Antibody Fv design against a non-specific lipid-transfer protein

The target was a non-specific lipid-transfer protein from Acalypheae.

Target sequence: MRHLAGLLTILMLILGSAAGDPLPPCTVIVNQLNPCVPFLTRNVATPSQTCCGGVRYLANYSSSKGDRISICQCIEGSQSMFPLIDFSLISNLPASCSVPITLPKITPTFDCSTV

Starting Fv, with heavy chain (HC) and light chain (LC) each numbered sequentially: VH: EVQLQQSGPELVQPGASVKISCKTSGYTFTRHLTHWVKQSHGKSLEWIGGISPLFDITSYKQSFKDKATLTVDKSSSTAYMELNSLTSEDSAVYYCATKWFLYWGQGTLVTVSA VL: DILLTQSPAILSVSPGERVSFSCRASQSVYESLHWFQQRINGSPRLLIEYADVLISGIPSRFSGSGSGTDFTLTINSVESEDIADYYCQQTRSYPLTFGSGTKLEIK

Predicted structure:
Amino acid sequence: MRHLAGLLTILMLILGSAAGDPLPPCTVIVNQLNPCVPFLTRNVATPSQTCCGGVRYLANYSSSKGDRISICQCIEGSQSMFPLIDFSLISNLPASCSVPITLPKITPTFDCSTV
Amino acid sequence: EVQLQQSGPELVQPGASVKISCKTSGYTFTRHLTHWVKQSHGKSLEWIGGISPLFDITSYKQSFKDKATLTVDKSSSTAYMELNSLTSEDSAVYYCATKWFLYWGQGTLVTVSA
Amino acid sequence: DILLTQSPAILSVSPGERVSFSCRASQSVYESLHWFQQRINGSPRLLIEYADVLISGIPSRFSGSGSGTDFTLTINSVESEDIADYYCQQTRSYPLTFGSGTKLEIK
Repeated sequence: MRHLAGLLTILMLILGSAAGDPLPPCTVIVNQLNPCVPFLTRNVATPSQTCCGGVRYLANYSSSKGDRISICQCIEGSQSMFPLIDFSLISNLPASCSVPITLPKITPTFDCSTV
Repeated sequence: EVQLQQSGPELVQPGASVKISCKTSGYTFTRHLTHWVKQSHGKSLEWIGGISPLFDITSYKQSFKDKATLTVDKSSSTAYMELNSLTSEDSAVYYCATKWFLYWGQGTLVTVSA
Repeated sequence: DILLTQSPAILSVSPGERVSFSCRASQSVYESLHWFQQRINGSPRLLIEYADVLISGIPSRFSGSGSGTDFTLTINSVESEDIADYYCQQTRSYPLTFGSGTKLEIK
């Protein structure tokens, strides 16, 4: 087995783990959290593995205030496309998915500039 | 500062239509639903419907589906509600509201004279 | 449609007293219950969202509690500026609905 393939894999992991990765379009951001809607509408008791995968994907952007604001704004702009979400569940979503980020108590009137 | 400025009072005859405007400023218009609420004299608040400016998606209380039409003009950040075939039952104050009712317009009085 | 029943229709209290407003839902709304104040000739003003979250700029004498079907708005020391009608609203399901209201009077 050639060591060059292993080096390329390691380099791709290092480059892909950078906190400065470009934020995707809002459509991609919203689609990452769409699987969470059954949990957020109280139709299931726990988030699905697909929902938690979306949470982990978005957590990669959690170190940049600009990225956090943009994600928050995308979610706010998509509220009319989702069933009525119980926002009391949103701050618990990372913990329910074992994602080590802490969210403020997010509500529909939340000021995204404060994230 | 967020502002929702509604058009002025309307005095109209039965059978007419009115179009109420709700001009908004101080927030990103396309990121929030605009809701419309009716309040008849001496009565509680009644949700009419809501509209997403970004997707042009509407939802209506069933009793208002044939009465009210919600639209938006994104270029002017203005929401509209048209009420058709007016009767005295439609005499009320009508409000627009956004960011899940954090911000409200001042209300528009509609009076339908017999 | 989810019916919200507010009781009593009228509360009459002296300044400085503690007052509580009741709202009962015809089915569970979980925490998706919100409280509004409307002064005479004014627009509704959001006080409390999601049962117990105080809106920024609302005096700390206002608080909310409850979940499911039974909800309470409390003013721990009523002031003359609190003369208003108070409404609950649910956003658990469409159509969105409001309670019939409770009028607060100050003796």

Every structure and binding effect described here was predicted by computation, not measured.

Round 1 made LC Y30H+S32N, and the predicted change in binding was a large decrease. In CDR-L1, Y30 had rested against target R42, while S32 only grazed target D86. Histidine offers less surface to an arginine, which may have mattered, but the variant had no reliable pose to examine. The starting Fv remained the working design.

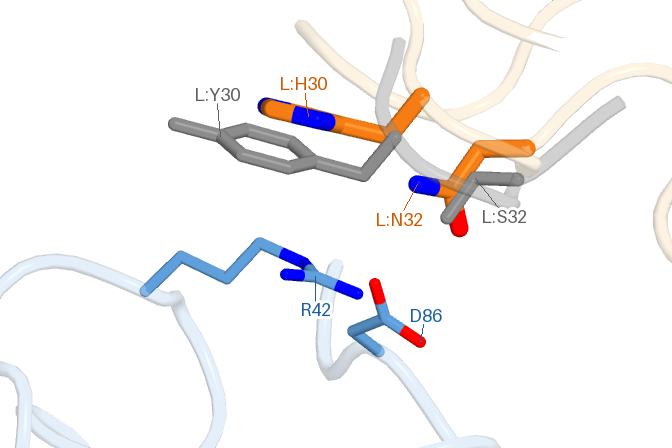
LC Y30H+S32N near target R42 and D86, with old side chains gray, new ones orange and target residues blue. These views use one predicted model apiece and draw its polar contacts as dashes; the discussion ignores those that don't recur across predictions.

Round 2 tried HC F55K + LC Y50D; binding rose, per the model. HC K55 in CDR-H2 lay against target M81 as the phenylalanine had. LC Y50 in CDR-L2 had hydrogen-bonded to the backbone of target I85 and F87 and packed on D86, F87 and P108, and aspartate kept only the P108 contact. LC E49 gained a hydrogen bond to the target T109 backbone, but the contacts did not readily explain the gain. Both swaps entered the working design.

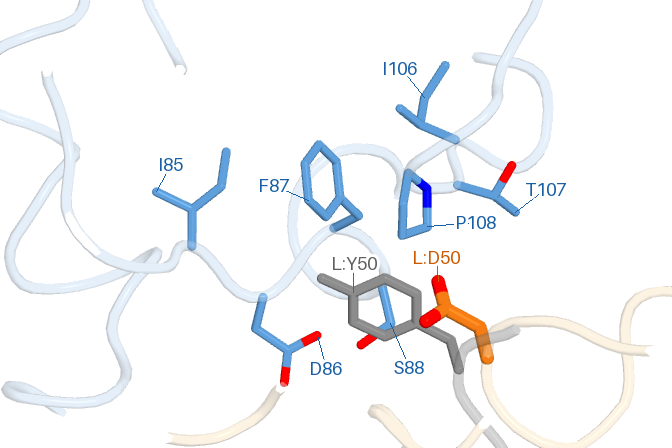
LC Y50D beside target residues I85 to S88 and I106 to P108.

Round 3 entered HC R31Y+L33T + LC I55H, and relative to the working design, predicted binding improved greatly. In CDR-H1, HC R31 had packed on target Q73 and G77, whereas tyrosine covered E76 and G77. A flat ring plausibly suits the patch of helix that a glycine leaves open. HC T33 gave up the leucine's contact with target S80, and LC position 55 only brushed target T109 before and after.

Nearby, HC H32 gained hydrogen bonds to target E76 and Q79, and HC K99 formed a salt bridge with E76. The hydrogen bond from HC S52 to target S80 was lost, as was the packing of LC D50 on target P108. The new bonds around E76 may have driven the gain, though no single swap could be credited. All three were carried forward.

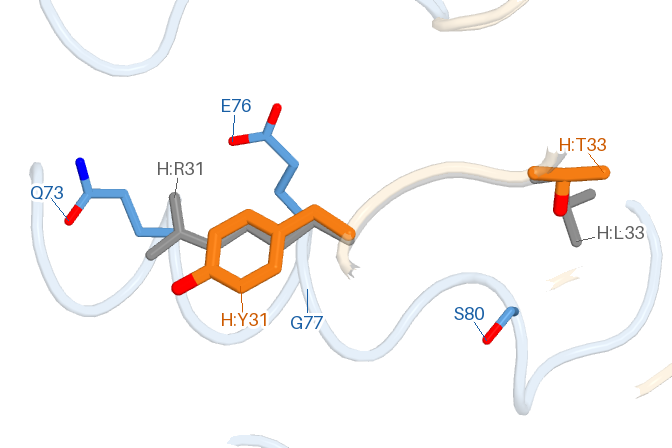
HC R31Y+L33T with target Q73, E76, G77 and S80.

In round 4, the HC Y31N+K99F + LC R92K variant was predicted to lose much affinity. It could not be placed with confidence. Phenylalanine could not replace the salt bridge from HC K99 in CDR-H3 to target E76, and asparagine removed the ring beside it. LC R92 in CDR-L3 had hydrogen-bonded to the target T41 backbone, which a shorter lysine might not reach.

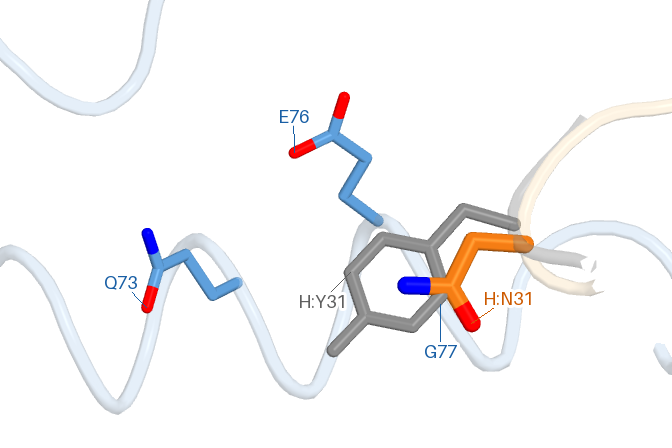
HC Y31N, laid onto the earlier pose, with target Q73, E76 and G77.

The short version for round 5, LC Y30S+S32T: much worse predicted binding. S30 still packed on target R42 and added a hydrogen bond to it, and T32 now pressed against target D86, while LC E31 lost its contact with target S88. The new contacts evidently did not compensate, perhaps because serine covers far less of an arginine than tyrosine does.

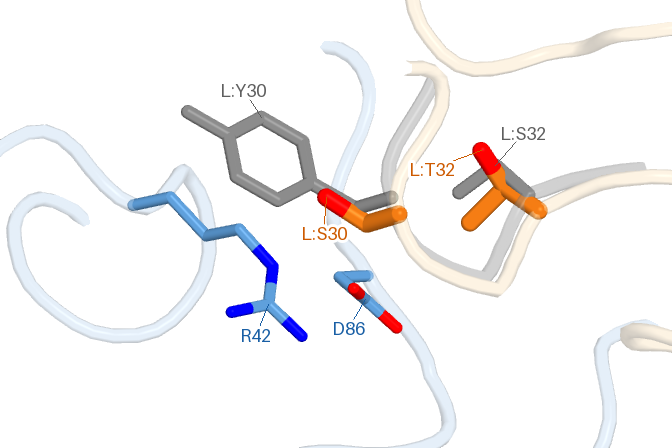
LC Y30S+S32T with target R42 and D86.

For round 6, LC D50G+L96V, the computed change was a steep decrease in binding. D50 had only skimmed target F87, S88 and I106 to P108, and L96 in CDR-L3 had hardly reached target L84. No dependable pose emerged, and such light contacts did not explain the loss.

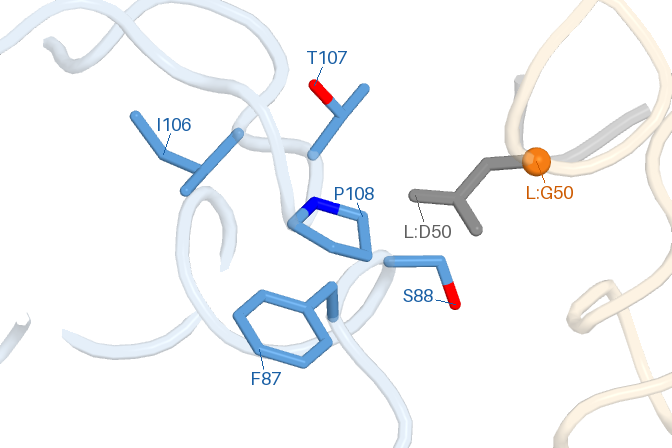
LC D50G near target F87, S88 and I106 to P108.

Round 7 tried HC Y31N + LC Y30R+D52E; modelled binding dropped sharply. The swaps removed two rings from the interface and put a positive charge where LC Y30 had met the positive target R42. Glutamate kept the charge of LC D52 but lengthened the side chain that paired with target K105. With the pose uncertain, these remained only possible causes.

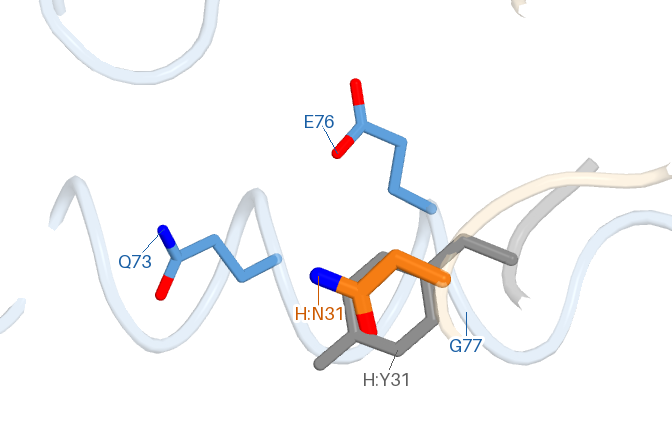
HC Y31N with target Q73, E76 and G77.

Round 8 brought HC K55L + LC R92L+S93G, and against the working design, predicted binding deteriorated badly. No trustworthy pose was found. Leucine would seem a reasonable neighbor for target M81 at HC position 55, but at LC position 92 it has no side-chain donor for the target T41 backbone. LC S93 had only grazed target L84, and glycine may have loosened its loop.

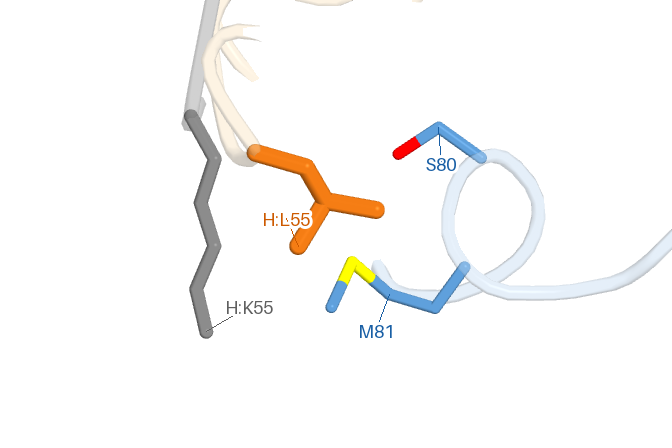
HC K55L, overlaid on the earlier pose, with target S80 and M81.

Round 9's HC Y31L + LC D50W variant was expected to bind far more weakly. Leucine kept HC position 31 hydrophobic but lacked the flat face that had covered target E76 and G77. Tryptophan may have crowded the target loop around P108, although the model gave no firm placement to confirm this.

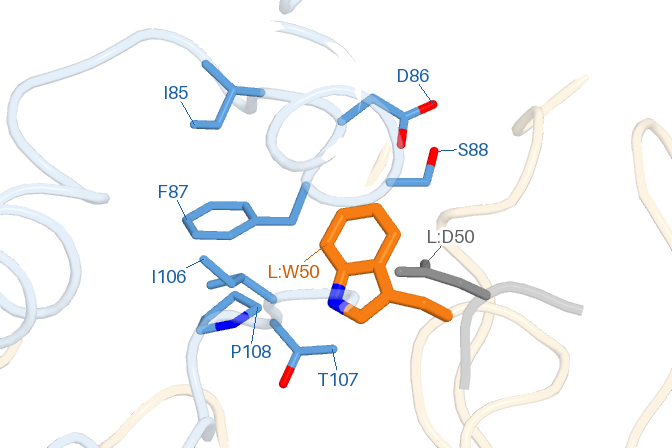
LC D50W beside target I85 to S88 and I106 to P108.

In brief, round 10's HC Y31S + LC Y30F gave much poorer predicted binding. LC F30 still packed on target R42, but HC S31 scarcely reached target E76 and G77. The pose shifted, and HC H32 lost its hydrogen bonds to target E76 and Q79. This suggested that HC Y31 helped seat its neighbor, though the missing hydroxyl at LC position 30 could also have contributed.

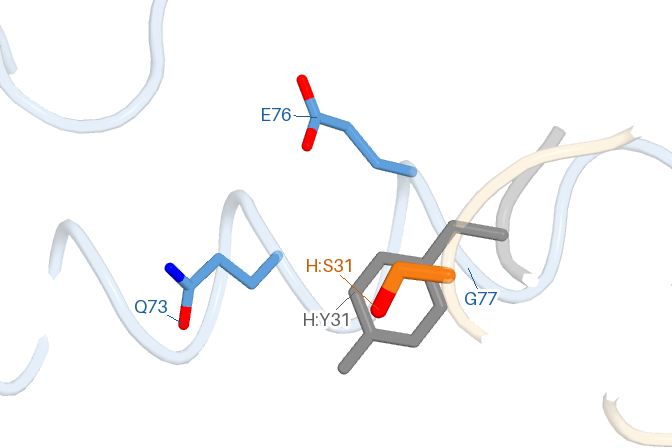
HC Y31S with target Q73, E76 and G77.

Round 11 made LC D52P+Y94H, and the predicted effect on binding was a large decrease. Proline could not form the salt bridge to target K105 and might have strained CDR-L2. Histidine offered a smaller, more polar ring where Y94 had packed on the hydrophobic target L84. The resulting pose was unreliable.

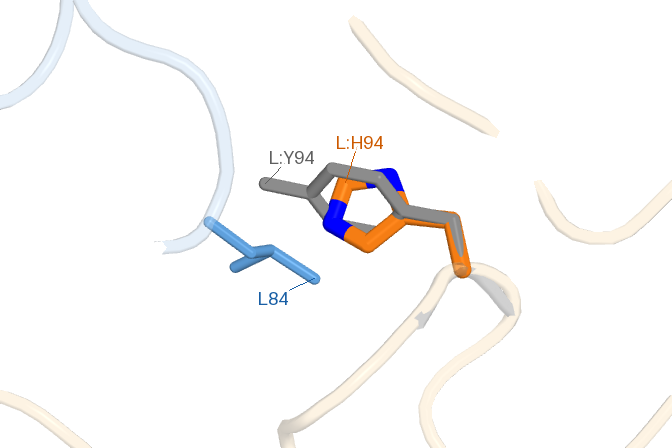
LC Y94H, placed on the earlier pose, beside target L84.

Round 12 tried HC K99Q + LC Y30D; binding fell steeply, per the model. Glutamine removed the charge that had paired with target E76. Aspartate might in principle have paired with target R42, but it sacrificed the tyrosine's broad contact, and no convincing pose showed such a pairing.

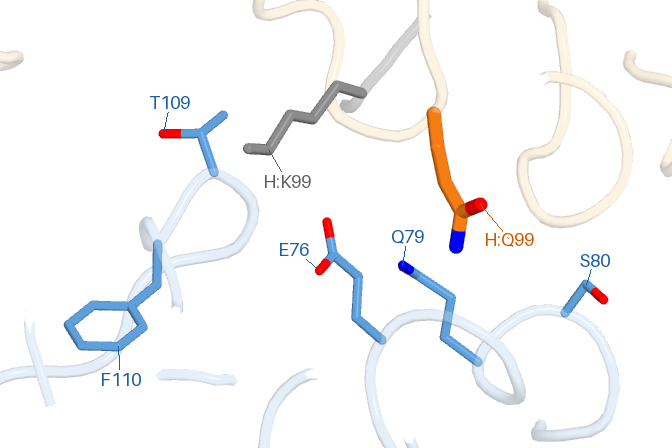
HC K99Q, laid onto the earlier pose, with target E76, Q79, S80, T109 and F110.

Round 13 entered HC L102I + LC E31T+D50Y, and computed binding worsened greatly relative to the working design. HC L102 had packed on target T109 and LC E31 on target S88, and both replacements branch close to the backbone, which may have fitted poorly. The starting tyrosine returned at LC position 50, but without a settled pose its contacts could not be judged.

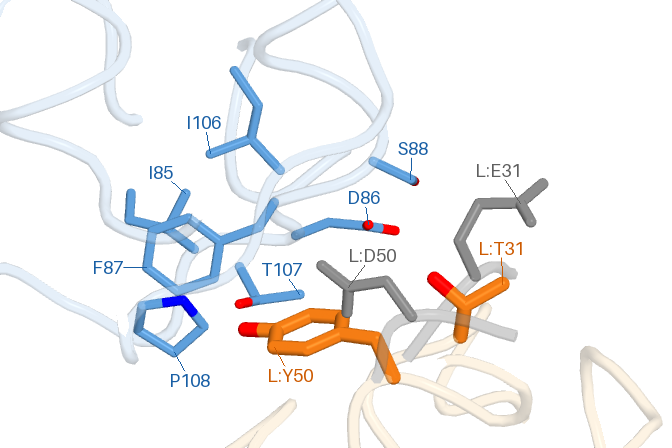
LC E31T+D50Y beside target I85 to S88 and I106 to P108.

The LC Y30A+Y94T+L96Y variant of round 14 was predicted to lose much affinity. It stripped away the rings that had met target R42 and L84 and added one at position 96, where leucine had just reached L84. The model could not place the variant securely, so nothing showed that the new ring could stand in for Y94.

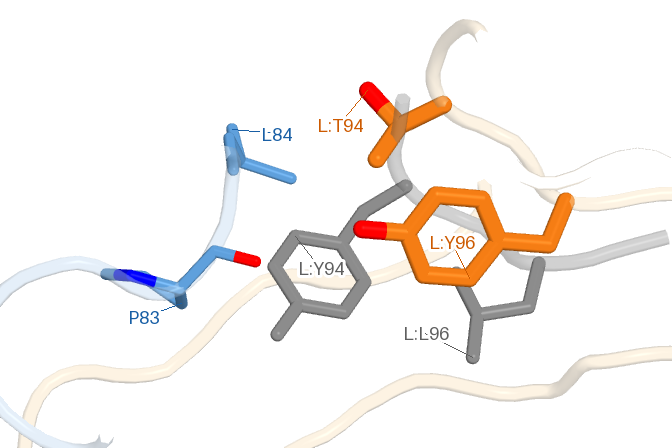
LC Y94T+L96Y with target P83 and L84.

The summary for round 15, HC Y31N+W100F + LC D50Y: worse predicted binding. LC Y50 regained its hydrogen bonds to the target I85 and F87 backbone and packed broadly on D86 to S88, T107 and P108. However, HC N31 touched only target G77. HC W100 in CDR-H3 had hydrogen-bonded to target Q79 and packed on L84, F87 and P108; phenylalanine, smaller and lacking the ring NH, met only P108 and T109. The hydrogen bonds from HC H32 to target Q79 and from LC R92 to target T41 also vanished. These losses apparently outweighed the restored contacts.

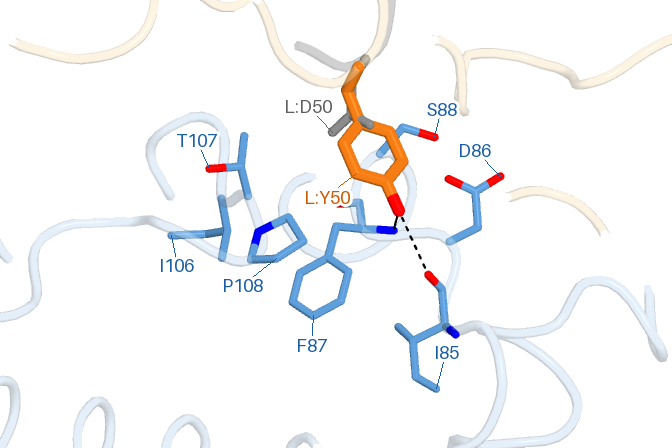
LC D50Y beside target I85 to S88 and I106 to P108.

For round 16, HC I57T+W100I + LC R92Q, the modelled change was a large decrease in binding. HC I57 had only brushed target S80. Isoleucine at HC position 100 offered neither the tryptophan's breadth nor its donor for target Q79, and glutamine shortened the reach of LC position 92 toward target T41. Either could have mattered, but the pose was too uncertain to tell.

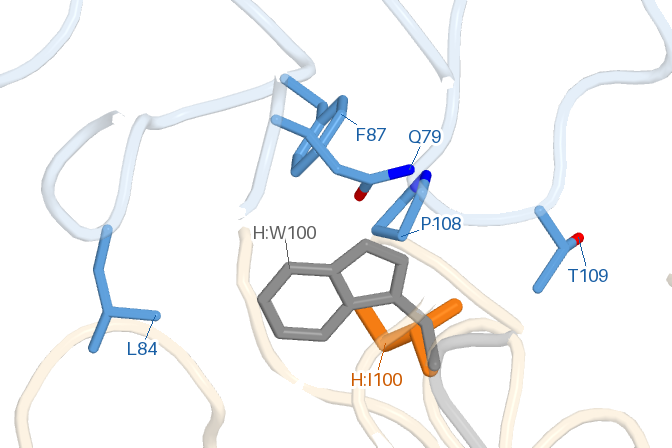
HC W100I, overlaid on the earlier pose, with target Q79, L84, F87, P108 and T109.

The best design overall was the one from round 3, carrying HC R31Y+L33T+F55K + LC Y50D+I55H. It had a confidently modelled interface and was predicted to bind far better than the starting Fv.

Final sequence: VH: EVQLQQSGPELVQPGASVKISCKTSGYTFTYHTTHWVKQSHGKSLEWIGGISPLKDITSYKQSFKDKATLTVDKSSSTAYMELNSLTSEDSAVYYCATKWFLYWGQGTLVTVSA VL: DILLTQSPAILSVSPGERVSFSCRASQSVYESLHWFQQRINGSPRLLIEDADVLHSGIPSRFSGSGSGTDFTLTINSVESEDIADYYCQQTRSYPLTFGSGTKLEIK

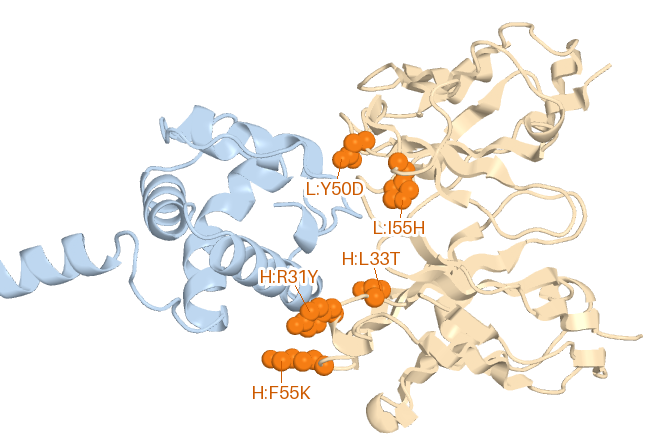
The final complex, target pale blue and binder pale orange, with side chains that differ from the start as orange spheres.

Since swaps always came in groups, the preferences at individual positions were inferences. Against the target helix, the predictions favored a flat ring at HC Y31 over E76 and G77, a hydrogen-bonding HC H32 toward E76 and Q79, and a positive HC K99 opposite E76. They favored the large ring of HC W100, which bonded to target Q79 and covered L84, F87 and P108, with LC Y94 also on L84. HC K55 lay on target M81 and HC L102 on T109.

Along the target's loops, the favored design had tyrosine at LC 30 against R42, arginine at LC 92 reaching the T41 backbone, and aspartate at LC 52 paired with K105. LC E49 hydrogen-bonded to target T107 and T109, and LC V53 packed on K105 and T107. The predictions argued against shrinking the interface aromatics, removing either salt bridge or replacing LC R92. Extra contacts alone were a poor guide, since the best design had a lightly touching aspartate at LC 50 where tyrosine had made many.